Q: What are the two starting sequences?

A: The target is a DUF6894 domain-containing protein from Sphingomonas: MPRFYFDLYNGLGLTKDEEGQAAPDEGAARDLAIESIRSLLGDEVQGGELDLRGRVEIKRDTGEVVMQVRFDEAVSVRLPEESRHH

The binder is a nanobody, numbered sequentially along its chain: QVQLVQSGGGLVQAGGSLRLSCAASVRGIRIKTMGWYRQAPGKQRELVADISRGGSTNYADSGKGRFTISRDNAKNTVYLQMNRLKPEDTAVYYCHAVWVFVSIQHAWGQGTQVTVSS

The two are predicted to dock like this:
């Protein structure tokens, strides 16, 4: 199976994935990134914070970036309507 | 990236004590294992102690009974209390953290010198 590398970009900067993960194709790699972003955001929410600024870049062993997944692509967020006056 | 900032260390006479601290800068990441490694000149970096998020500890034989590792999960900070220090404990001490994002990830602190004089 091909090996993919999942570099994390967020407010702390870049965290390079030195180990990588085998996945059968780019679709499977994208699913892994989405699952991992959701897990990371879920942990952040447990601490009372949610920051959707960030992305994962998925690379092959050659260093080629095959896609990216933004944090805001991994979840659906609905906010209350704010435009109200007394 | 996860950043590990170390403090403590310095010069101490044999038989003395030092306490090392290491704080991790993280957002949304649960650090599974934190610990300490050391490296003396001309030697390989070796484990001193580590501690899981749940509090399970692991000690290398060289410091067993003299060193105590502890962790404050709320502050993402690990501590190493080193008692009855010996000249052979002289080394650069590195903080280490392990977490999972897709795969296993590692971070290292900048290192702090511990010098034990006879």
């Amino acid at each position: 199976m091909p090996r993919f590398y999942f570099d994390l970009y967020n407010g702390l900067g870049l965290t390079k994935d030195e180990e990588g993960q085998a996945a059968p194709d780019e679709g499977a790699a994208r699913d892994l990134a989405i699952e991992s972003i959701r897990s990371l955001l879920g942990d952040e929410v447990q601490g009372g914070e949610l920051d959707l600024r960030g992305r994962v870049e998925i690379k092959r062993d050659t260093g080629e970036v095959v896609m990216q997944v933004r944090f805001d692509e991994a979840v659906s967020v609905r906010l209350p309507e704010e435009s109200r006056h007394h | 990236q996860v950043q590990l900032v170390q403090s403590g260390g310095g010069l101490v006479q044999a038989g003395g004590s030092l306490r090392l601290s290491c704080a991790a800068s993280v957002r949304g990441i649960r650090i599974k294992t934190m610990g300490w490694y050391r490296q003396a000149p001309g030697k390989q970096r070796e484990l001193v102690a580590d501690i899981s998020r749940g509090g399970s500890t692991n000690y290398a034989d060289s410091g067993k009974g003299r060193f105590t590792i502890s962790r404050d999960n709320a502050k993402n900070t690990v501590y190493l209390q080193m008692n009855r220090l010996k000249p052979e404990d002289t080394a650069v001490y590195y903080c280490h953290a392990v977490w999972v994002f897709v795969s296993i990830q590692h971070a290292w602190g900048q290192g702090t010198q511990v010098t034990v004089s006879s």

Q: Where does the nanobody sit?

A: Its CDR3 loop meets a hydrophobic patch formed by the target's strand residues Phe6, Leu8 and Val56 and helix residues Ile37 and Leu40. Acidic target residues flank the patch, with Asp17 and Glu19 near CDR3, and Asp43, Glu44 and Asp51 near CDR1. All structures and outcomes here are model predictions, untested by experiment.

Q: The first trial changes the binder's isoleucine 31 to proline, arginine 53 to glutamine and glutamine 105 to arginine. Only Gln105, in CDR3, has a steady contact, a hydrogen bond to the target's Asp17. Does this reduce affinity?

A: No, predicted affinity increases, and this becomes the current lead. Arg105 lies against Asp17 and hydrogen-bonds to the backbone of the target's Phe6 and Thr15, while Pro31 and Gln53 make no lasting contact. Elsewhere, the binder's Ile29 and Trp99 gain contacts, and Arg30 loses its salt bridge to the target's Asp43. Arginine's reach and charge plausibly suit this acidic edge, but no single mutation can be credited.

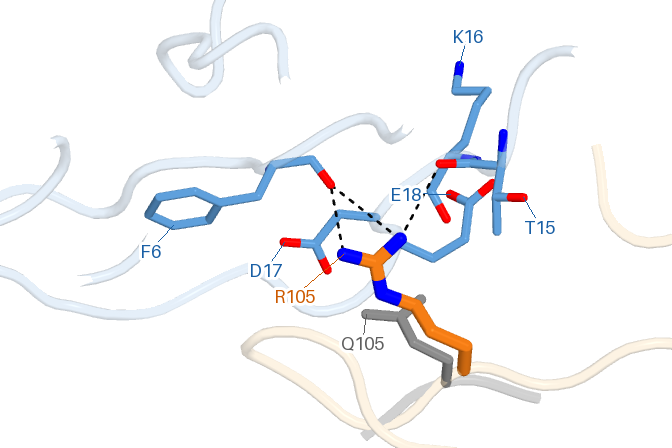
Glutamine 105 to arginine near the target's Phe6, Thr15 and Asp17, with the old side chain gray, the new one orange and target residues blue. Throughout, dashed lines are the polar contacts of just the one model drawn; the description keeps to bonds found in a majority of the models.

Q: The binder's Phe101 nestles among the target's Leu8, Ser36, Ile37, Leu40 and Val56, and Val102 touches Phe6 and Gln21. Is binding better after phenylalanine 101 to tyrosine, valine 102 to glutamate and arginine 105 to glutamine?

A: No, it is predicted to be far worse, with no reliable pose. Burying a hydroxyl and a charge in a greasy patch is probably costly.

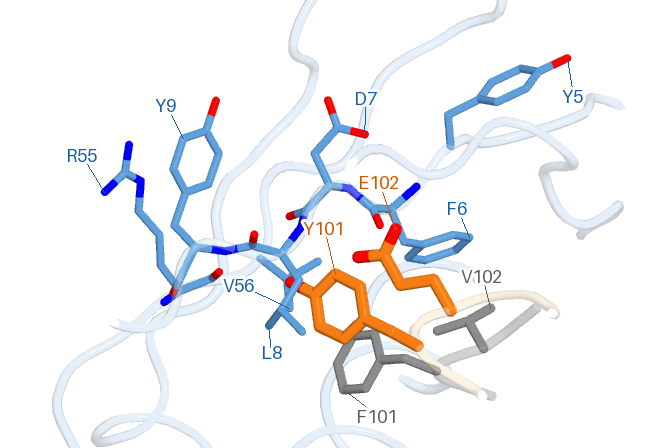
Phenylalanine 101 to tyrosine and valine 102 to glutamate, overlaid on the earlier pose near the target's Phe6, Leu8 and Val56.

Q: Suppose isoleucine 29 to leucine is introduced in CDR1, where Ile29 rests on the target's Leu40. What happens to binding?

A: Probably little, and the lead stands. Leu29 keeps the same contact, which suggests that either hydrophobic shape serves.

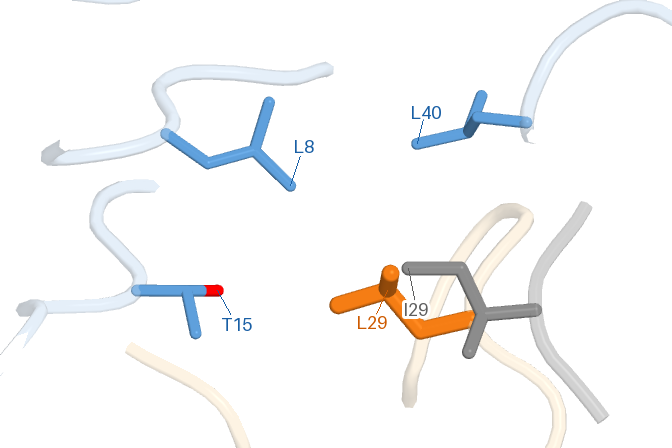
Isoleucine 29 to leucine beside the target's Leu8, Thr15 and Leu40.

Q: The binder's Gly28 grazes the target's Leu40, Asp43 and Glu44, Ile29 meets Leu40, and Trp99 leans on Thr15. Where do glycine 28 to histidine, isoleucine 29 to valine and tryptophan 99 to glutamate leave the design?

A: Far behind the current lead in predicted binding, with no dependable placement. Histidine may crowd a spot that suits glycine, or the acidic target may repel the glutamate; the trial cannot separate these.

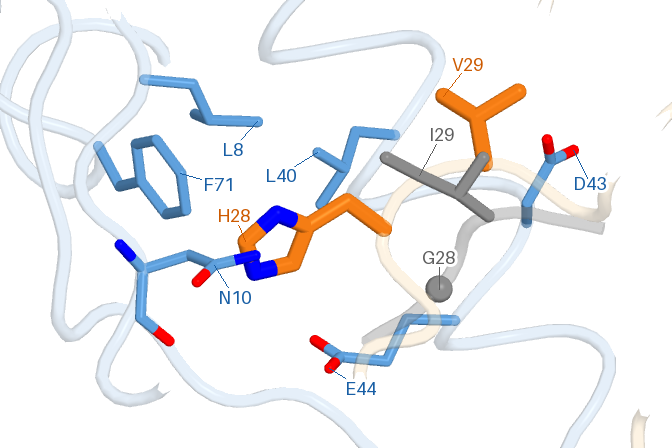
Glycine 28 to histidine and isoleucine 29 to valine, overlaid on the earlier pose near the target's Leu40, Asp43 and Glu44.

Q: In CDR3, Phe101 fills the hydrophobic patch, Ser103 hydrogen-bonds to the target's Asp17 and touches Glu19, and Arg105 holds the target's backbone. How would phenylalanine 101 to proline, serine 103 to arginine and arginine 105 to asparagine change the interaction?

A: They are expected to weaken it greatly, and no convincing complex emerges. Losing the large ring is a likely cause, since proline covers much less surface and constrains the loop, though the other mutations may contribute.

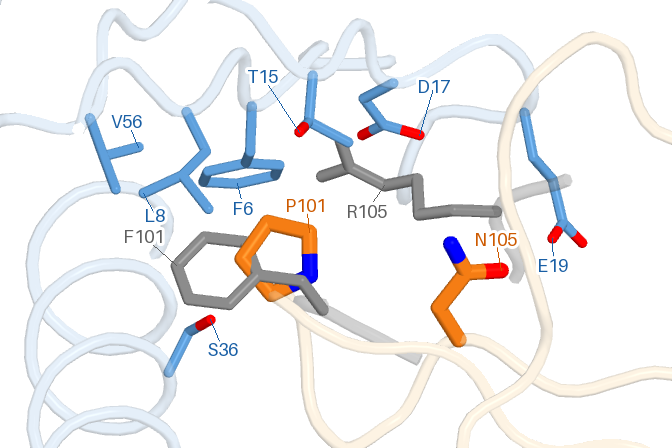
Phenylalanine 101 to proline and arginine 105 to asparagine, with the target's Phe6, Leu8, Asp17 and Val56.

Q: The binder's Ile104 hydrogen-bonds through its backbone to the target's Glu19. Does isoleucine 104 to threonine reduce affinity?

A: No, predicted affinity holds steady, and the lead is unchanged. Thr104 keeps the bond, presumably because it does not involve the side chain.

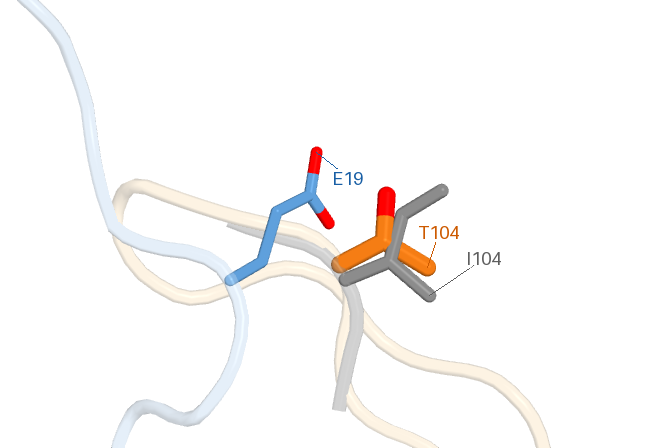
Isoleucine 104 to threonine next to the target's Glu19.

Q: Is binding better after isoleucine 29 to leucine, serine 103 to glutamate and isoleucine 104 to leucine? The old residues contact the target's Leu40, its Asp17 and Glu19, and its Glu19, respectively.

A: No, the prediction is much worse, and the pose becomes uncertain. Leu29 is harmless alone, so suspicion falls on CDR3, especially Glu103, which would put a negative charge beside two target carboxylates.

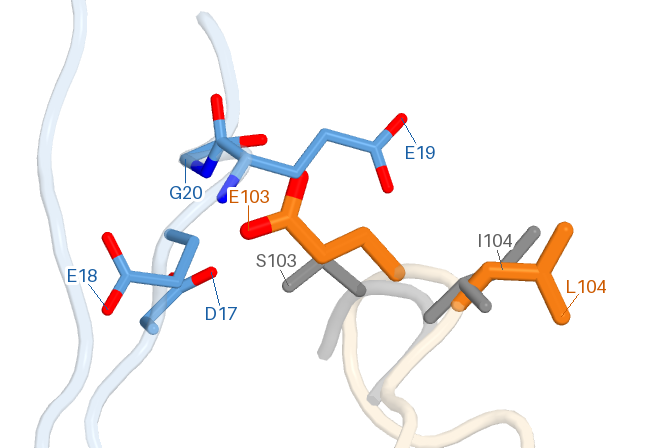
Serine 103 to glutamate and isoleucine 104 to leucine, overlaid on the earlier pose near the target's Asp17 and Glu19.

Q: The binder's Arg27 forms salt bridges with the target's Glu44 and Asp51, Gly28 brushes the helix, and Ser103 bonds to Asp17. Suppose we take arginine 27 to isoleucine, glycine 28 to leucine and serine 103 to leucine. What happens?

A: Binding would probably weaken sharply; the model finds no trustworthy arrangement. Hydrocarbon side chains cannot replace polar bonds to acidic residues, and Leu28 adds bulk, so several causes are plausible.

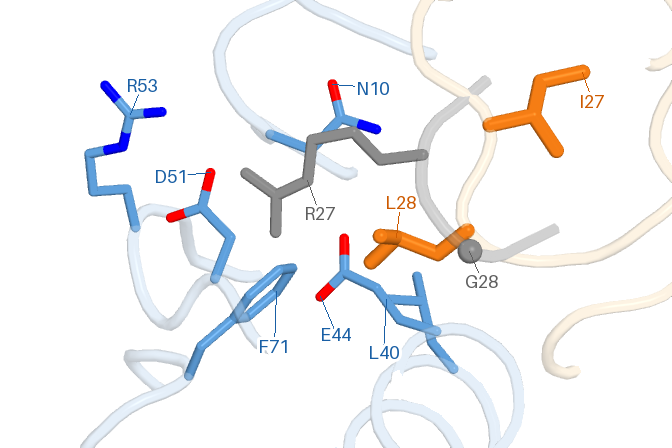
Arginine 27 to isoleucine and glycine 28 to leucine, overlaid on the earlier pose near the target's Leu40, Glu44 and Asp51.

Q: The binder's Trp99 touches the target's Thr15, Val102 sits against Phe6 and Gln21, and Ile104 bonds to Glu19. How does the design rank with tryptophan 99 to serine, valine 102 to threonine and isoleucine 104 to leucine?

A: Far below the current lead in modelled binding, without a settled pose. Threonine is shaped like valine but brings a hydroxyl to a hydrophobic contact. That is one candidate explanation among three simultaneous mutations.

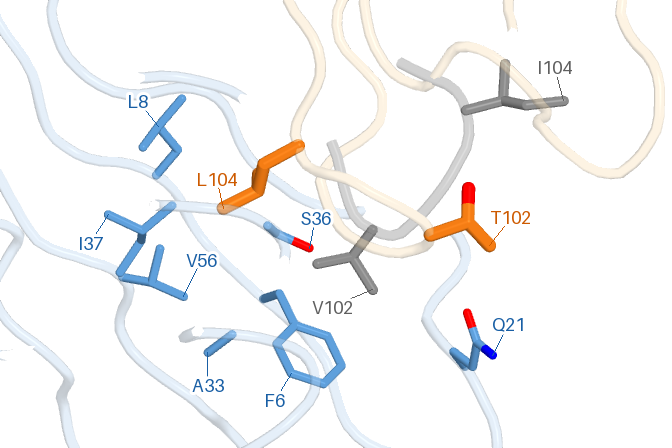
Valine 102 to threonine and isoleucine 104 to leucine, with the target's Phe6, Gln21 and Ser36.

Q: How would isoleucine 29 to leucine, serine 103 to arginine and isoleucine 104 to proline change the interaction? Ile29 still meets the target's Leu40, Ser103 its Asp17 and Glu19, and Ile104 its Glu19.

A: They are predicted to strengthen it greatly, making this the current lead. Arg103 forms a salt bridge with the target's Asp17, lies along Glu19 and hydrogen-bonds to the backbone of Gly20. Leu29 stays on Leu40, and Pro104 has no steady partner.

The pose also shifts. The binder's Lys32 and Gln53 reach the target's Asp43 and Gly28 bonds to Asn10, while Arg27 loses its salt bridge to Glu44. Arg103 plausibly complements the acidic loop, and proline may stiffen CDR3. The gain belongs to the combination, since Arg103 also appears in an earlier, much poorer variant that lacks Phe101.

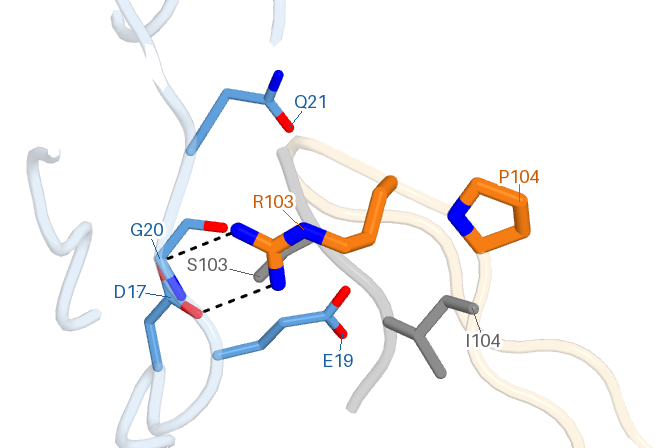
Serine 103 to arginine and isoleucine 104 to proline beside the target's Asp17, Glu19 and Gly20.

Q: The binder's Val100 has no steady contact with the target. Does valine 100 to glutamate reduce affinity?

A: No, computed affinity is about the same, and the lead keeps valine. Glu100 also stays clear of the target, which may be why its charge is tolerated. The binder's Arg105 gains a salt bridge with the target's Asp17, without evident benefit.

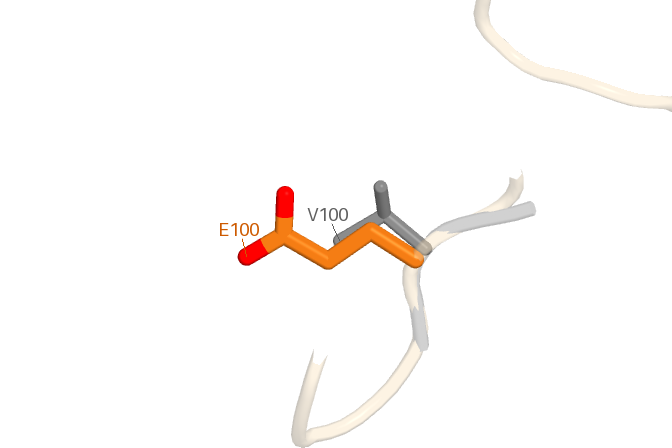
Valine 100 to glutamate, with no target residue close enough to be drawn.

Q: Is binding better after arginine 103 to tryptophan alone, at the residue that engages the target's Asp17, Glu19 and Gly20?

A: No, it is predicted to be far worse, with no credible pose. The salt bridge is no longer possible, and the rigid double ring may fit poorly or fail to offer Asp17 a well-placed hydrogen bond.

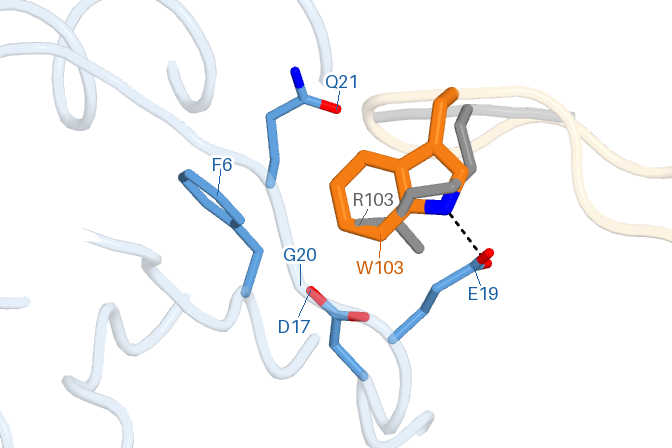
Arginine 103 to tryptophan near the target's Asp17, Glu19 and Gly20.

Q: The binder's Lys32 pairs with the target's Asp43, Phe101 occupies the hydrophobic patch, and Arg103 pairs with Asp17. Suppose we introduce lysine 32 to tyrosine, phenylalanine 101 to arginine and arginine 103 to threonine. What follows?

A: Binding would likely fall steeply, and the model cannot place the binder with confidence. Two salt bridges are removed and a charge replaces the central ring; any of these could be responsible.

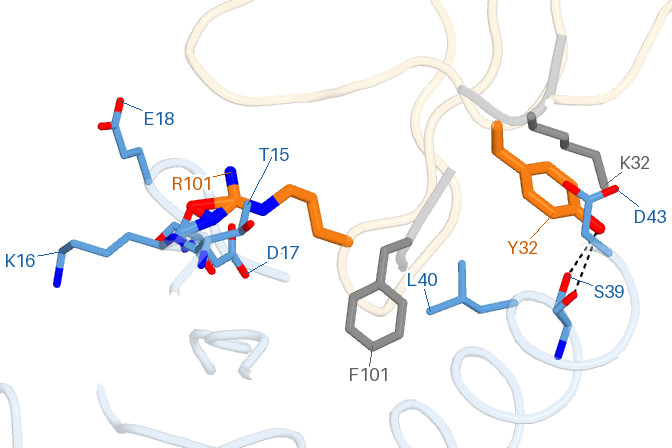
Phenylalanine 101 to arginine and lysine 32 to tyrosine, with the target's Asp17, Leu40 and Asp43.

Q: In the current lead, Trp99 no longer has a steady target contact. Where does tryptophan 99 to glutamine stand?

A: Ahead in predicted binding, so it becomes the current lead. Gln99 makes no steady contact either, so the contacts do not explain the gain. An effect on the shape of CDR3 is conceivable.

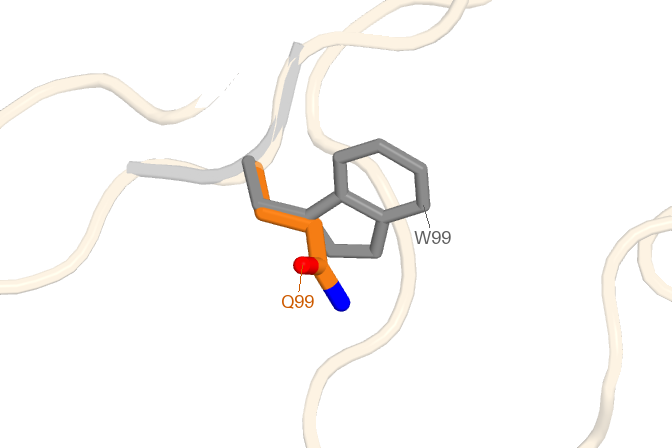
Tryptophan 99 to glutamine, with no target residue near enough to be shown.

Q: The binder's Phe101 and Val102 cover the hydrophobic patch, with Val102 also touching the target's Leu32 and Ser36, and Arg103 holds Asp17. How would phenylalanine 101 to aspartate, valine 102 to tyrosine and arginine 103 to glutamine affect the interaction?

A: They are expected to weaken it severely, leaving no well-defined complex. Aspartate is poorly suited to burial, tyrosine may overfill valine's space, and glutamine cannot form the salt bridge.

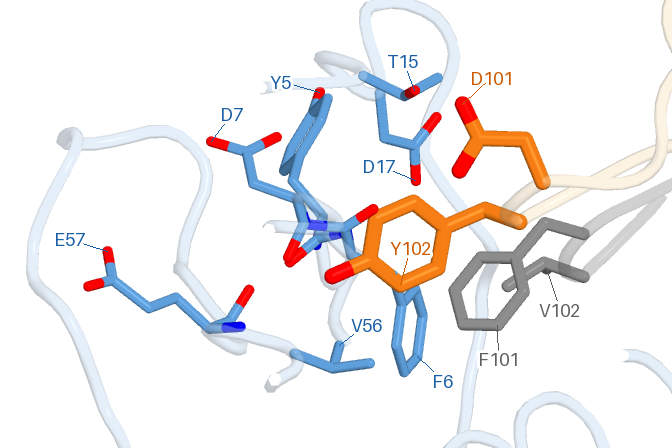
Phenylalanine 101 to aspartate and valine 102 to tyrosine, overlaid on the earlier pose near the target's Phe6 and Val56.

Q: The binder's Leu29 touches the target's Leu40, while Lys32 and Arg103 pair with Asp43 and Asp17. Do leucine 29 to isoleucine, lysine 32 to arginine and arginine 103 to tyrosine reduce affinity?

A: No, predicted affinity seems level, and the lead stays. Ile29 meets the target's Leu8 and Thr15, and Arg32 keeps the Asp43 salt bridge while adding a hydrogen bond to Ser39. Tyr103 lies against Asp17 and Glu19 and hydrogen-bonds to Asp17. Its hydroxyl may supply what tryptophan cannot, although the other mutations could be offsetting a loss.

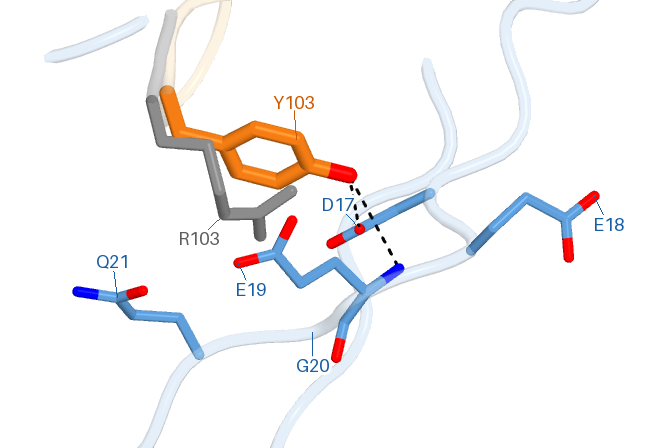
Arginine 103 to tyrosine beside the target's Asp17, Glu19 and Gly20.

Q: The binder's Gly28 now makes a backbone-to-backbone hydrogen bond with the target's Leu12. Is binding better after glycine 28 to aspartate?

A: No, it is predicted to be worse. Asp28 touches the target's Thr15, but the backbone bond is gone. Glycine's small size and flexibility probably allow that close approach, consistent with the poor variants carrying histidine or leucine here.

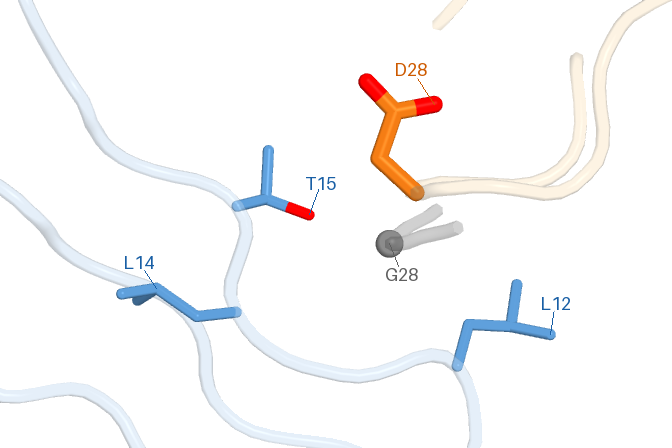
Glycine 28 to aspartate near the target's Leu12, Leu14 and Thr15.

Q: Which design is best overall?

A: The lead from the tryptophan 99 to glutamine trial, which has a confident modelled interface and is predicted to bind far better than the start. It carries Leu29, Pro31, Gln53, Gln99, Arg103, Pro104 and Arg105: QVQLVQSGGGLVQAGGSLRLSCAASVRGLRPKTMGWYRQAPGKQRELVADISQGGSTNYADSGKGRFTISRDNAKNTVYLQMNRLKPEDTAVYYCHAVQVFVRPRHAWGQGTQVTVSS

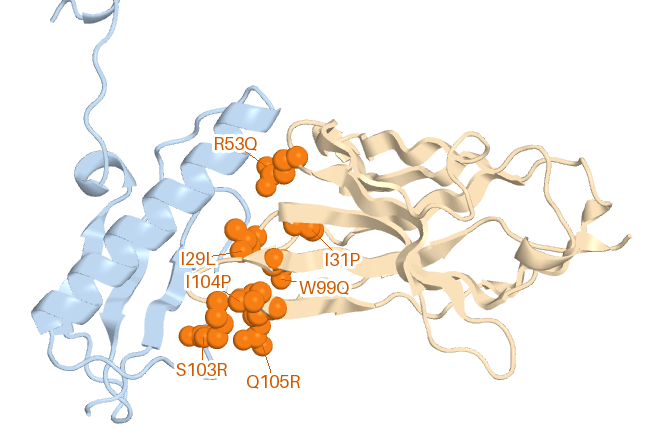
The whole final complex, with the target pale blue, the binder pale orange and side chains that differ from the start as orange spheres.

Q: What does this target want from a binder?

A: The predictions favor a hydrophobic center with hydrogen-bond donors and positive charges around it. The binder's Phe101 covers the target's Leu8, Ile37, Leu40 and Val56, and the compact Val102 meets Phe6 and Leu32. Every variant altering either fares far worse, though neither is changed alone. Leucine or isoleucine at binder position 29 extends that hydrophobic contact.

At the rim, the predictions favor a donor for the target's Asp17 at binder position 103: arginine, in the best design alongside Pro104, or possibly tyrosine. Lysine or arginine at 32 suits the target's Asp43, the binder's Arg30 pairs with Glu49, and glycine at 28 allows backbone contact. Glutamine is preferred to tryptophan at 99, for unclear reasons. They disfavor polar or charged replacements at 101 and 102, tryptophan and probably acids at 103, and larger residues at 28.